The target is the transposase of the bacterial insertion sequence IS3510f. The site is a largely hydrophobic face of its β-sheet, with a charged loop on one side and a helix bearing basic residues on the other.

Target sequence: MSPEHSIDIFLGLDVGKSEHHACALDRDGNKVFDKPLPQLESELAGVFHQLQELGTVLVIVDQPNTIGALPIAVARDCGCEVGYLPGLAMRKAADLYPGRAKTDKRDAFIIADTEASRV

The starting design is a helical minibinder of 66 residues: QNLDIVKEIFEKYGLEDLFEKSVDLFNKTRDDDEAADFMIQYMKENDIDDSIIYILIMIFFYFIKQ

A model of the two together, with the target as the first chain:
């Protein structure tokens, strides 16, 4: 394992309940991947191999201990570098992603708002 | 150290000032939450897309903690 050559692709993986969201940048900051990433070994491996055609891939995972364990294992099997920010990334992912994390918070908010509008 | 590439990525988004301030803030406080909150607020005020905010924060903290 040799981190001494440059990382070429930075893949951030927001691990979610129904699907993962993945966004990848190259070294110039260009977005090279931005779509859902399924919780399936063969599909994960396919995406990691696709990105590896562009260079050395670092996979940064926000929840490594639970539903994040599968992407981490597949990334390591493919030869990607793996990093994680479990405490910080989990809090920030819940606040940032408009689709999945926002929906969970919005559901709680909508329930409270609906109760208030029952006259 | 590897922060040069992080700085260059932030520059691509017009965020060099944010990068410099965030490094200084983290070095002084060693508080992940404070630095992350500062960066998120700054980037939202500058109309940076949420997926970009997320990946930039992950890249920043991965490399500054090396």
């Amino acid at each position: 394992m040799s981190p001494e050559h440059s990382i070429d692709i930075f893949l951030g993986l927001d691990v979610g309940k129904s699907e993962h969201h993945a966004c990848a940048l190259d070294r110039d900051g260009n977005k090279v991947f931005d779509k859902p990433l399924p919780q399936l070994e063969s599909e994960l491996a396919g995406v990691f191999h696709q990105l590896q055609e562009l260079g050395t891939v670092l996979v940064i995972v926000d929840q490594p201990n639970t539903i994040g364990a599968l992407p981490i294992a597949v990334a390591r099997d493919c030869g990607c570098e793996v990093g994680y920010l479990p405490g910080l990334a989990m809090r920030k992912a819940a606040d940032l992603y408009p689709g999945r994390a926002k929906t969970d918070k919005r559901d709680a908010f909508i329930i409270a708002d609906t109760e208030a509008s029952r006259v | 150290q590897n922060l040069d590439i992080v700085k260059e990525i932030f520059e691509k988004y017009g965020l060099e000032d944010l990068f410099e301030k965030s490094v200084d803030l983290f070095n002084k406080t060693r508080d992940d939450d404070e630095a992350a909150d500062f960066m998120i607020q700054y980037m939202k005020e500058n109309d940076i897309d949420d997926s970009i905010i997320y990946i930039l924060i992950m890249i920043f903290f991965y490399f500054i903690k090396q």

All structures and binding effects described here are computed predictions, and none is an experimental observation.

At the start, binder helix 4 lays Tyr54, Ile55, Met58, Ile59 and Tyr62 across the sheet. Helix 1 meets target Phe10 and the loop around Arg27, while helix 3 pairs Asp33 and Asp37 with target Arg91 and Lys92. Each variant is made from, and compared with, the best design so far, which I call the template.

Carrying Ile5Asn + Asp50Asn, the binder is predicted to attach about as firmly as the starting design. Asn5 trades isoleucine's packing against target Phe10 and Arg27 for hydrogen bonds to Arg27. Asn50 bonds to the backbone of target Leu96, which the aspartate only grazed. The polar gains may offset the lost packing, and the template stays as it is.

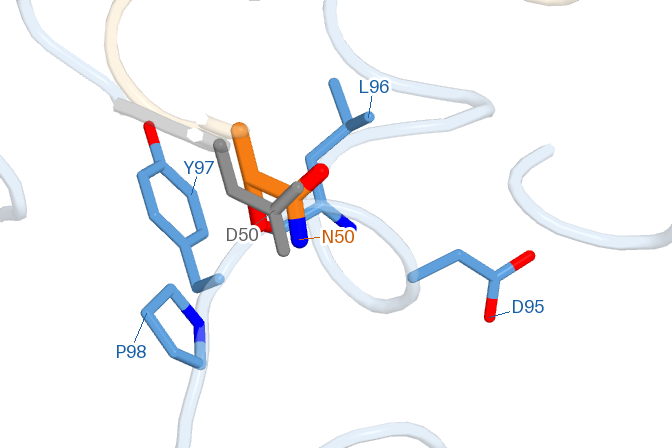
Asp50Asn, with the old side chain in gray, the new one in orange, and target Asp95, Leu96, Tyr97 and Pro98 in blue. The close-ups each come from a single predicted structure, whose polar contacts are dashed; the text goes by what most predictions agree on, which may be fewer bonds.

The complex bearing Ile55Val + Tyr62Asp is expected to be looser than the template's. Tyr62 covered target Leu58, Ile60 and Gly83; in a shifted pose, the aspartate instead meets target Phe10 and forms a salt bridge with Arg27. Val55 keeps target Leu25 but exchanges Cys23 for Phe10 and Leu11. I suspect a salt bridge is poor compensation for uncovering hydrophobic sheet.

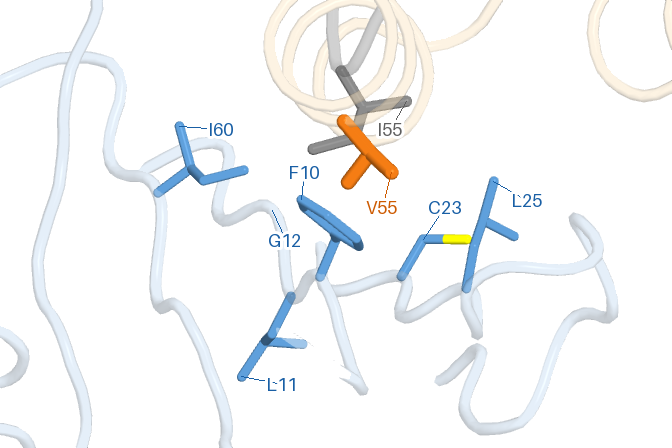
Ile55Val among target Phe10, Leu11, Cys23 and Leu25.

The way I see it, Asp24Arg + Ala36Asn is a predicted gain for binding. Ala36 simply rested against target Lys92, whereas the asparagine amide hydrogen-bonds to the backbone of target Ala89. Binder Ile40 and Tyr54 also pick up target Ala93 and Met90, respectively. Position 24 has no lasting contact in either form, so Asn36 is the likelier contributor, though the two are not separated. Both mutations enter the template.

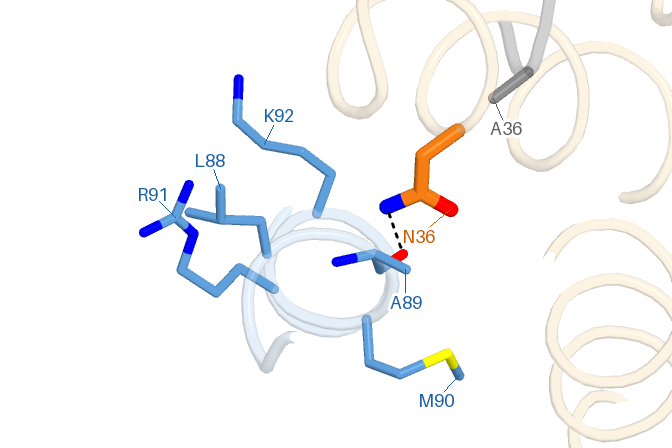
Ala36Asn beside the target stretch from Leu88 to Lys92.

Lys44Ile + Lys65Leu likely makes the modelled binder neither tighter nor looser. Both lysines only skimmed the target. Ile44 now lies against target Ala93, Tyr97 and Arg100, with a backbone hydrogen bond to the last, and Leu65 reaches target Leu88. The contacts do not explain why this extra packing brings no benefit, and neither mutation is kept.

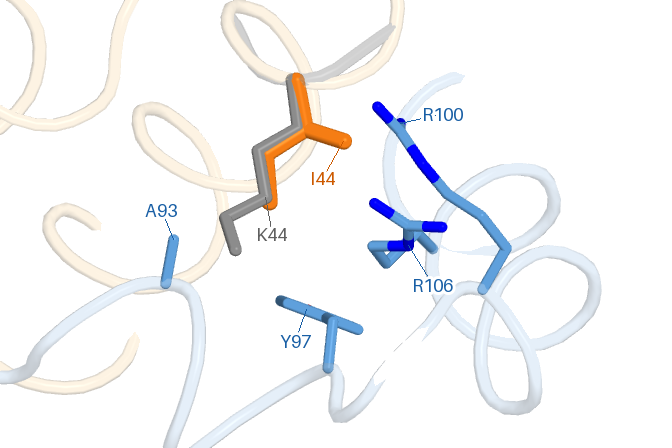
Lys44Ile near target Ala93, Tyr97 and Arg100, with the old binder superposed on the new pose.

The Tyr54Trp + Phe61Met mutant should, by prediction, bind more avidly than the template. Tyr54 leaned on target Met90. With the pose adjusted, the larger indole spans target Gly12, Leu13, Asp14, Cys23, Met90 and Tyr97, and the residue hydrogen-bonds to the Tyr97 backbone. Binder Glu8 and Lys12 also gain salt bridges to target Arg27 and Asp28. Position 61 is marginal before and after, so I infer that bridging sheet and helix with tryptophan matters more. Both mutations are carried forward.

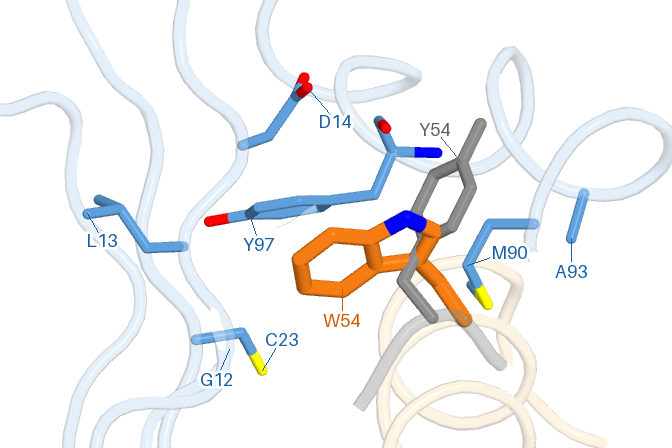
Tyr54Trp amid target Gly12, Leu13, Asp14, Cys23, Met90 and Tyr97.

With Lys12Met + Ile53Leu, the binder is predicted to attach less firmly than this new template. Methionine cannot keep the lysine's salt bridge to target Asp28, and the neighbouring bridge from binder Glu8 goes too. Ile53 sat against target Leu96, but the differently branched leucine merely brushes Tyr97. Either loss could be responsible.

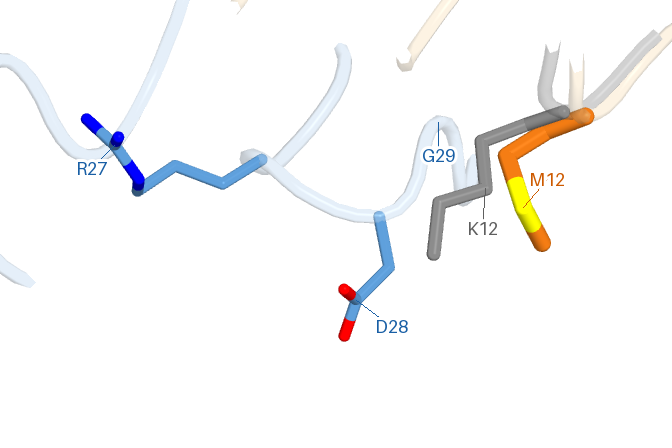
Lys12Met next to target Arg27, Asp28 and Gly29.

The complex formed with Asn36Tyr + Lys65Phe is computed to be far looser. Tyr36 keeps a hydrogen bond to the backbone of target Lys92 and adds packing with Leu88, but gives up asparagine's bond to Ala89. Phe65 retains target Pro86 while losing Ala89, as binder Asp32 also loses that alanine. Two bulky rings may keep the binder from seating closely at the start of the target helix.

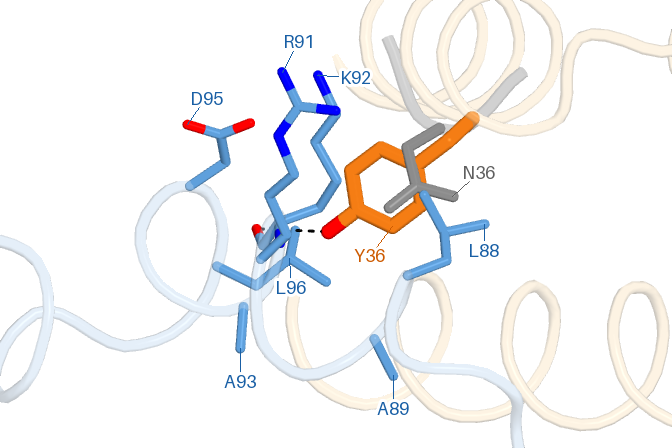
Asn36Tyr against target Leu88, Ala89, Arg91 and Lys92.

I read Tyr13Trp + Phe63Arg as a non-event for predicted binding. Trp13 preserves the hydrogen bond to the backbone of target Gly29, while Arg63 abandons phenylalanine's contacts with target Glu4, Phe10 and Leu58. New packing by binder Leu56 and Met61 may compensate. The salt bridges from binder Glu8 and Lys12 both vanish, which suggests they are dispensable. The template is unchanged.

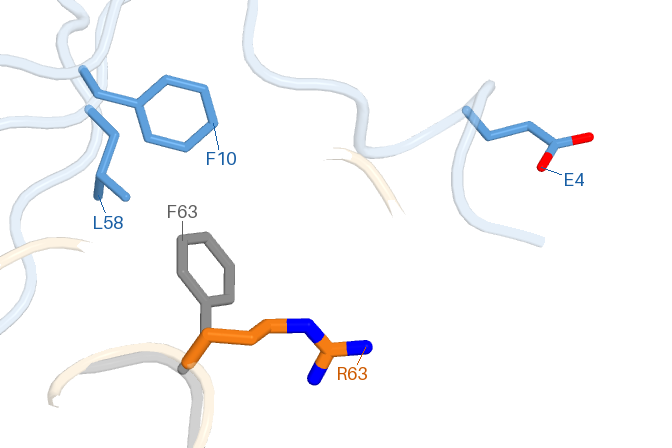
Phe63Arg with target Glu4, Phe10 and Leu58.

Glu8Arg + Tyr62Asp is expected to make a much looser binder. Arg8 switches the salt bridge from target Arg27 to Asp28, which binder Lys12 relinquishes, and the pose moves. Asp62 hardly reaches target Leu58, Ile60, Gly83 and Leu85, all of which the tyrosine covered. Both variants with this aspartate fare poorly, pointing to a patch that prefers a ring to a small charged group.

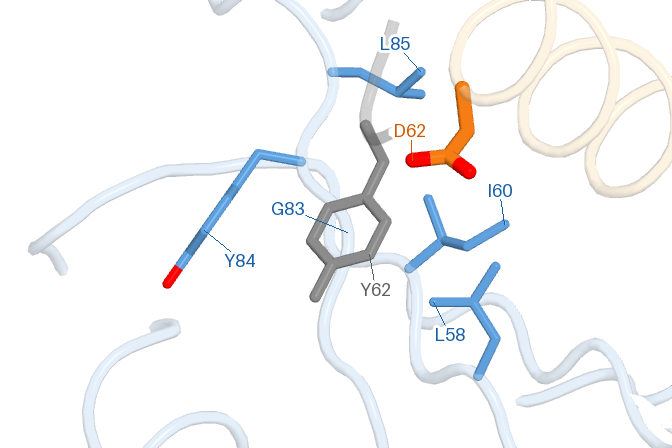
Tyr62Asp over target Leu58, Ile60, Gly83 and Leu85.

The Asn2Ile + Leu56Gln mutant should bind far less avidly in the model, which finds no reliable placement for it. Asn2 had no stable target contact and Leu56 only grazed target Leu25, so the old contacts offer little explanation. A polar glutamine might disturb the packing of helix 4 within the binder, but that is conjecture.

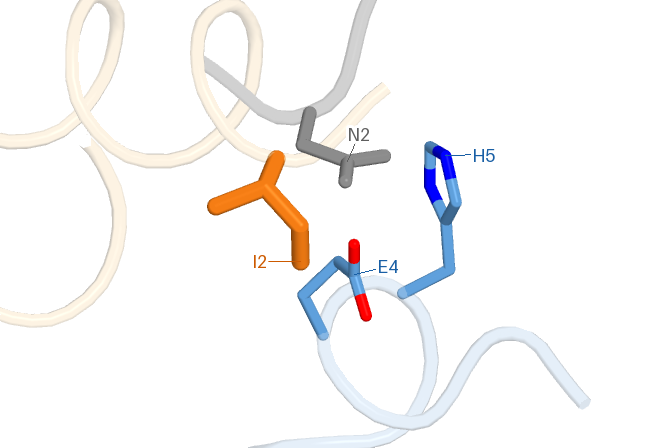
Asn2Ile near target Glu4 and His5, with the variant superposed on the earlier design's pose.

Carrying Ile55Val + Met58Val, the binder is predicted to hold on less firmly. Val55 still touches target Cys23 and Leu25. The long, flexible Met58 reached target Gly12, Ile60, Asp62, Leu85 and Met90, whereas valine, in a shifted pose, keeps only Ile60 and Met90. A short, branched side chain probably leaves this central hollow underfilled.

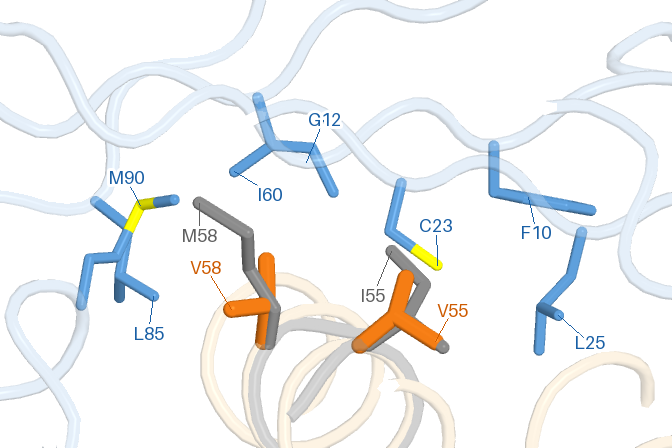
Met58Val and Ile55Val with target Cys23, Leu25, Ile60, Leu85 and Met90, the old binder overlaid on the new pose.

With Lys44Glu + Ile55Val, the modelled complex is much looser than the template's. Glu44 loses lysine's glancing contact with target Leu96, and Val55 retains target Cys23 and Leu25. The binder repositions, and its Glu8, Lys12 and Asp33 lose their salt bridges. The local changes seem too small for so large an effect, although Val55 has now appeared in three unfavourable pairs.

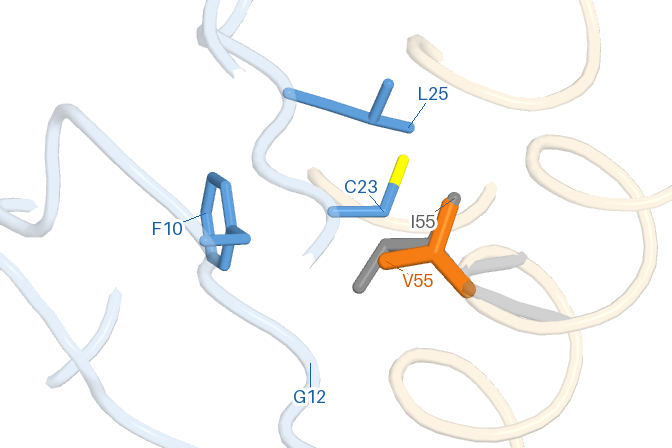
Ile55Val by target Phe10, Gly12, Cys23 and Leu25, the old binder overlaid on the new pose.

To my eye, Asp31Ser + Trp54Phe is a loss for computed binding. Binder position 31 makes no steady contact either way. Phe54 still sits on target Gly12, Leu13 and Asp14 but no longer reaches Cys23, Met90 or Tyr97, and it has no ring NH to donate a hydrogen bond. This supports the idea that the indole's span and polarity both count.

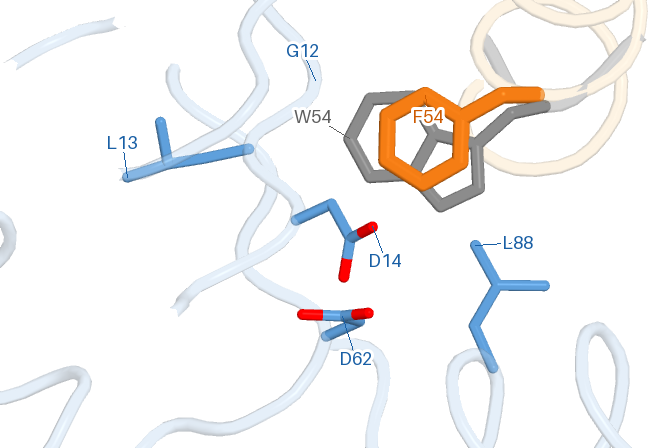
Trp54Phe at target Gly12, Leu13 and Asp14, with the old binder superposed on the new pose.

Asn36Ala + Asp37Lys likely gives a looser binder in the prediction. Alanine cannot make asparagine's hydrogen bonds to the backbone of target Ala89 and Lys92. Lys37 replaces the acidic partner of target Lys92 with a like charge, and binder Asp33 loses its bridge to target Arg91. Helix 3 appears to forfeit much of its polar grip.

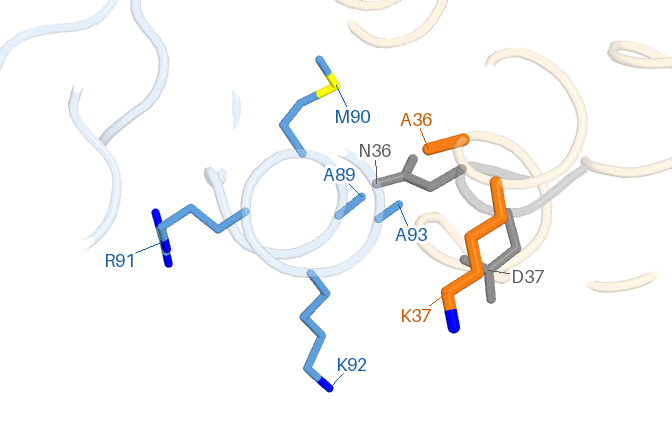
Asn36Ala and Asp37Lys facing target Ala89, Arg91 and Lys92.

The Asp32Met + Ile53Ser mutant is expected to bind far less avidly than the template. Residue 32 moves its contact from target Ala89 to Pro86, and the small, polar Ser53 scarcely meets target Leu96, against which isoleucine packed. The bridge from binder Asp33 to target Arg91 also breaks. Exposing Leu96 and removing an acid near the basic helix may both contribute.

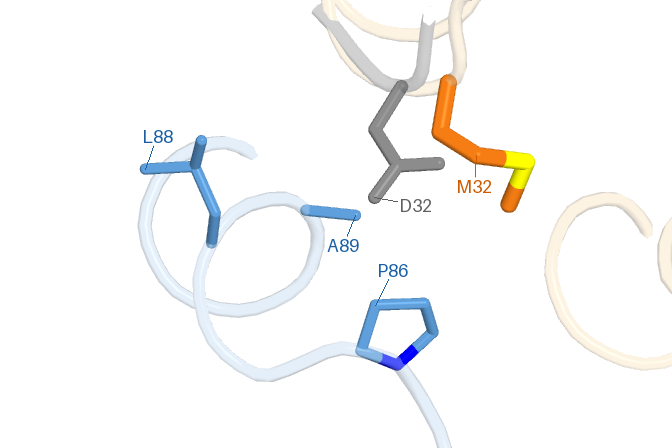
Asp32Met beside target Pro86, Leu88 and Ala89.

Bearing Asp32Trp + Ile52Leu, the binder is predicted to attach much less firmly. Trp32 adds target Pro86 and Leu88 to the aspartate's contact with Ala89, and residue 52 moves from target Lys31 to Leu25. Binder Asn36, however, loses its hydrogen bond to target Lys92. Bulk at position 32 perhaps disturbs the seating of helix 3, even as it touches more surface.

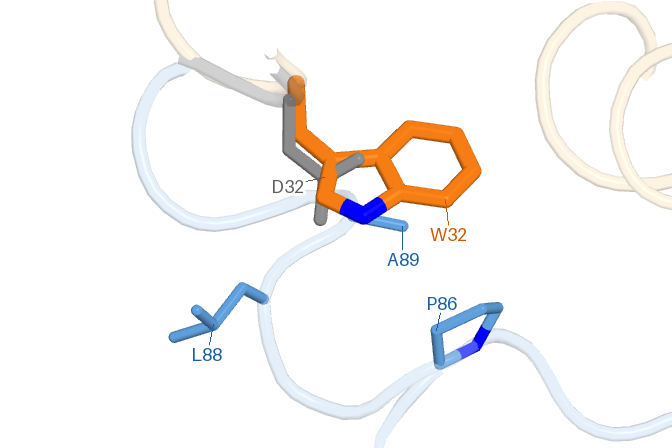
Asp32Trp beside target Pro86, Leu88 and Ala89.

The complex with Ile53Phe + Trp54Leu is computed to be far looser. Phe53 leaves target Leu96 without finding another stable partner. Leu54 keeps only target Asp14 out of the tryptophan's broad footprint, the hydrogen bond to target Tyr97 is gone, and the pose changes. Two adjacent anchors on helix 4 seem to be lost together.

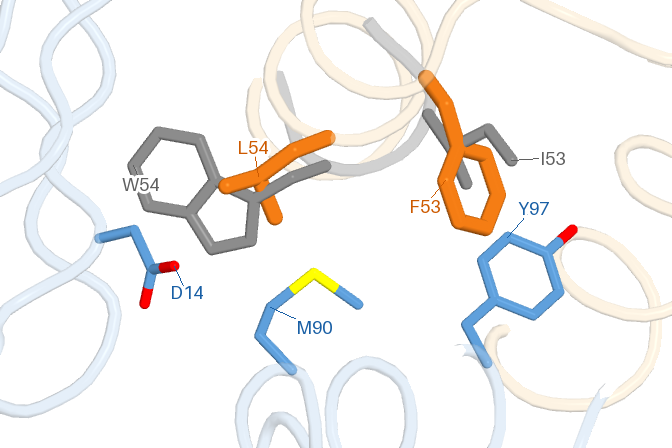
Trp54Leu and Ile53Phe with target Asp14, Met90 and Tyr97, the old binder overlaid on the new pose.

As I see it, Asp33Arg + Ile55Glu is a predicted loss for binding. Arg33 puts a positive charge close to target Arg91, where aspartate made a salt bridge. Glu55 stays against target Cys23 and Leu25 and even hydrogen-bonds to the Gly12 backbone, but that probably does not repay the cost of taking a carboxylate out of water.

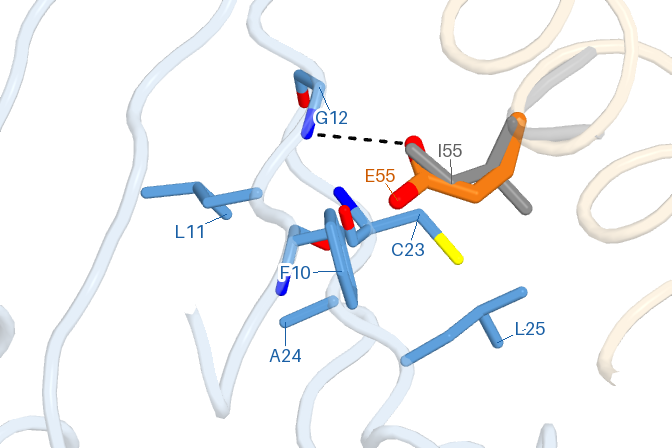
Ile55Glu among target Gly12, Cys23 and Leu25, with the old binder superposed on the new pose.

Asp50Leu + Met58Asp makes the modelled binder a much looser one. Leu50 drops the aspartate's contact with target Leu96. Asp58 keeps only target Leu85 from methionine's packing and lies close to target Asp62, and the binder shifts. Two acids side by side in a mostly nonpolar hollow are a plausible cause.

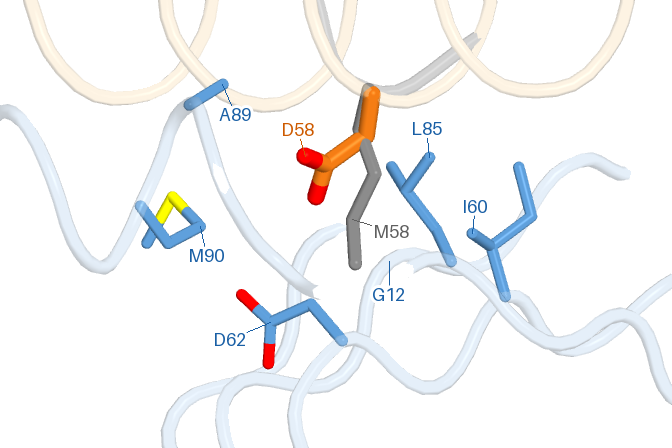
Met58Asp near target Ile60, Asp62, Leu85 and Met90, the old binder overlaid on the new pose.

The best design is therefore the template carrying Asp24Arg + Ala36Asn + Tyr54Trp + Phe61Met. It is predicted to bind far better than the starting design, and its interface is modelled with confidence.

Final sequence: QNLDIVKEIFEKYGLEDLFEKSVRLFNKTRDDDEANDFMIQYMKENDIDDSIIWILIMIFMYFIKQ

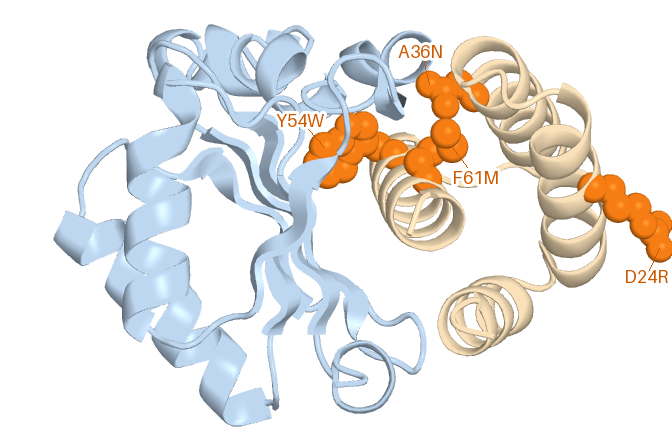
The whole final complex, with the target in pale blue, the binder in pale orange, and side chains that differ from the start as orange spheres.

The predictions favour a binder whose helix 4 fills the target's hydrophobic sheet. That means tryptophan at 54, reaching from target Gly12 to Tyr97, a long nonpolar methionine at 58, and an aromatic tyrosine at 62 over target Leu58 and Ile60. Isoleucines suit position 53, against target Leu96, and position 55, against target Cys23 and Leu25. On helix 3 they favour compact polar residues: asparagine at 36 to bond with the target backbone, and aspartates at 33 and 37 opposite target Arg91 and Lys92. Binder positions 5, 13 and 63 look more tolerant.

Since the mutations came in pairs, these assignments are inferences. With that caveat, the predictions argue against acids at binder positions 55, 58 and 62, smaller side chains at 53, 54, 55 and 58, bulky ones at 32 and 36, and positive charges facing the target's basic helix.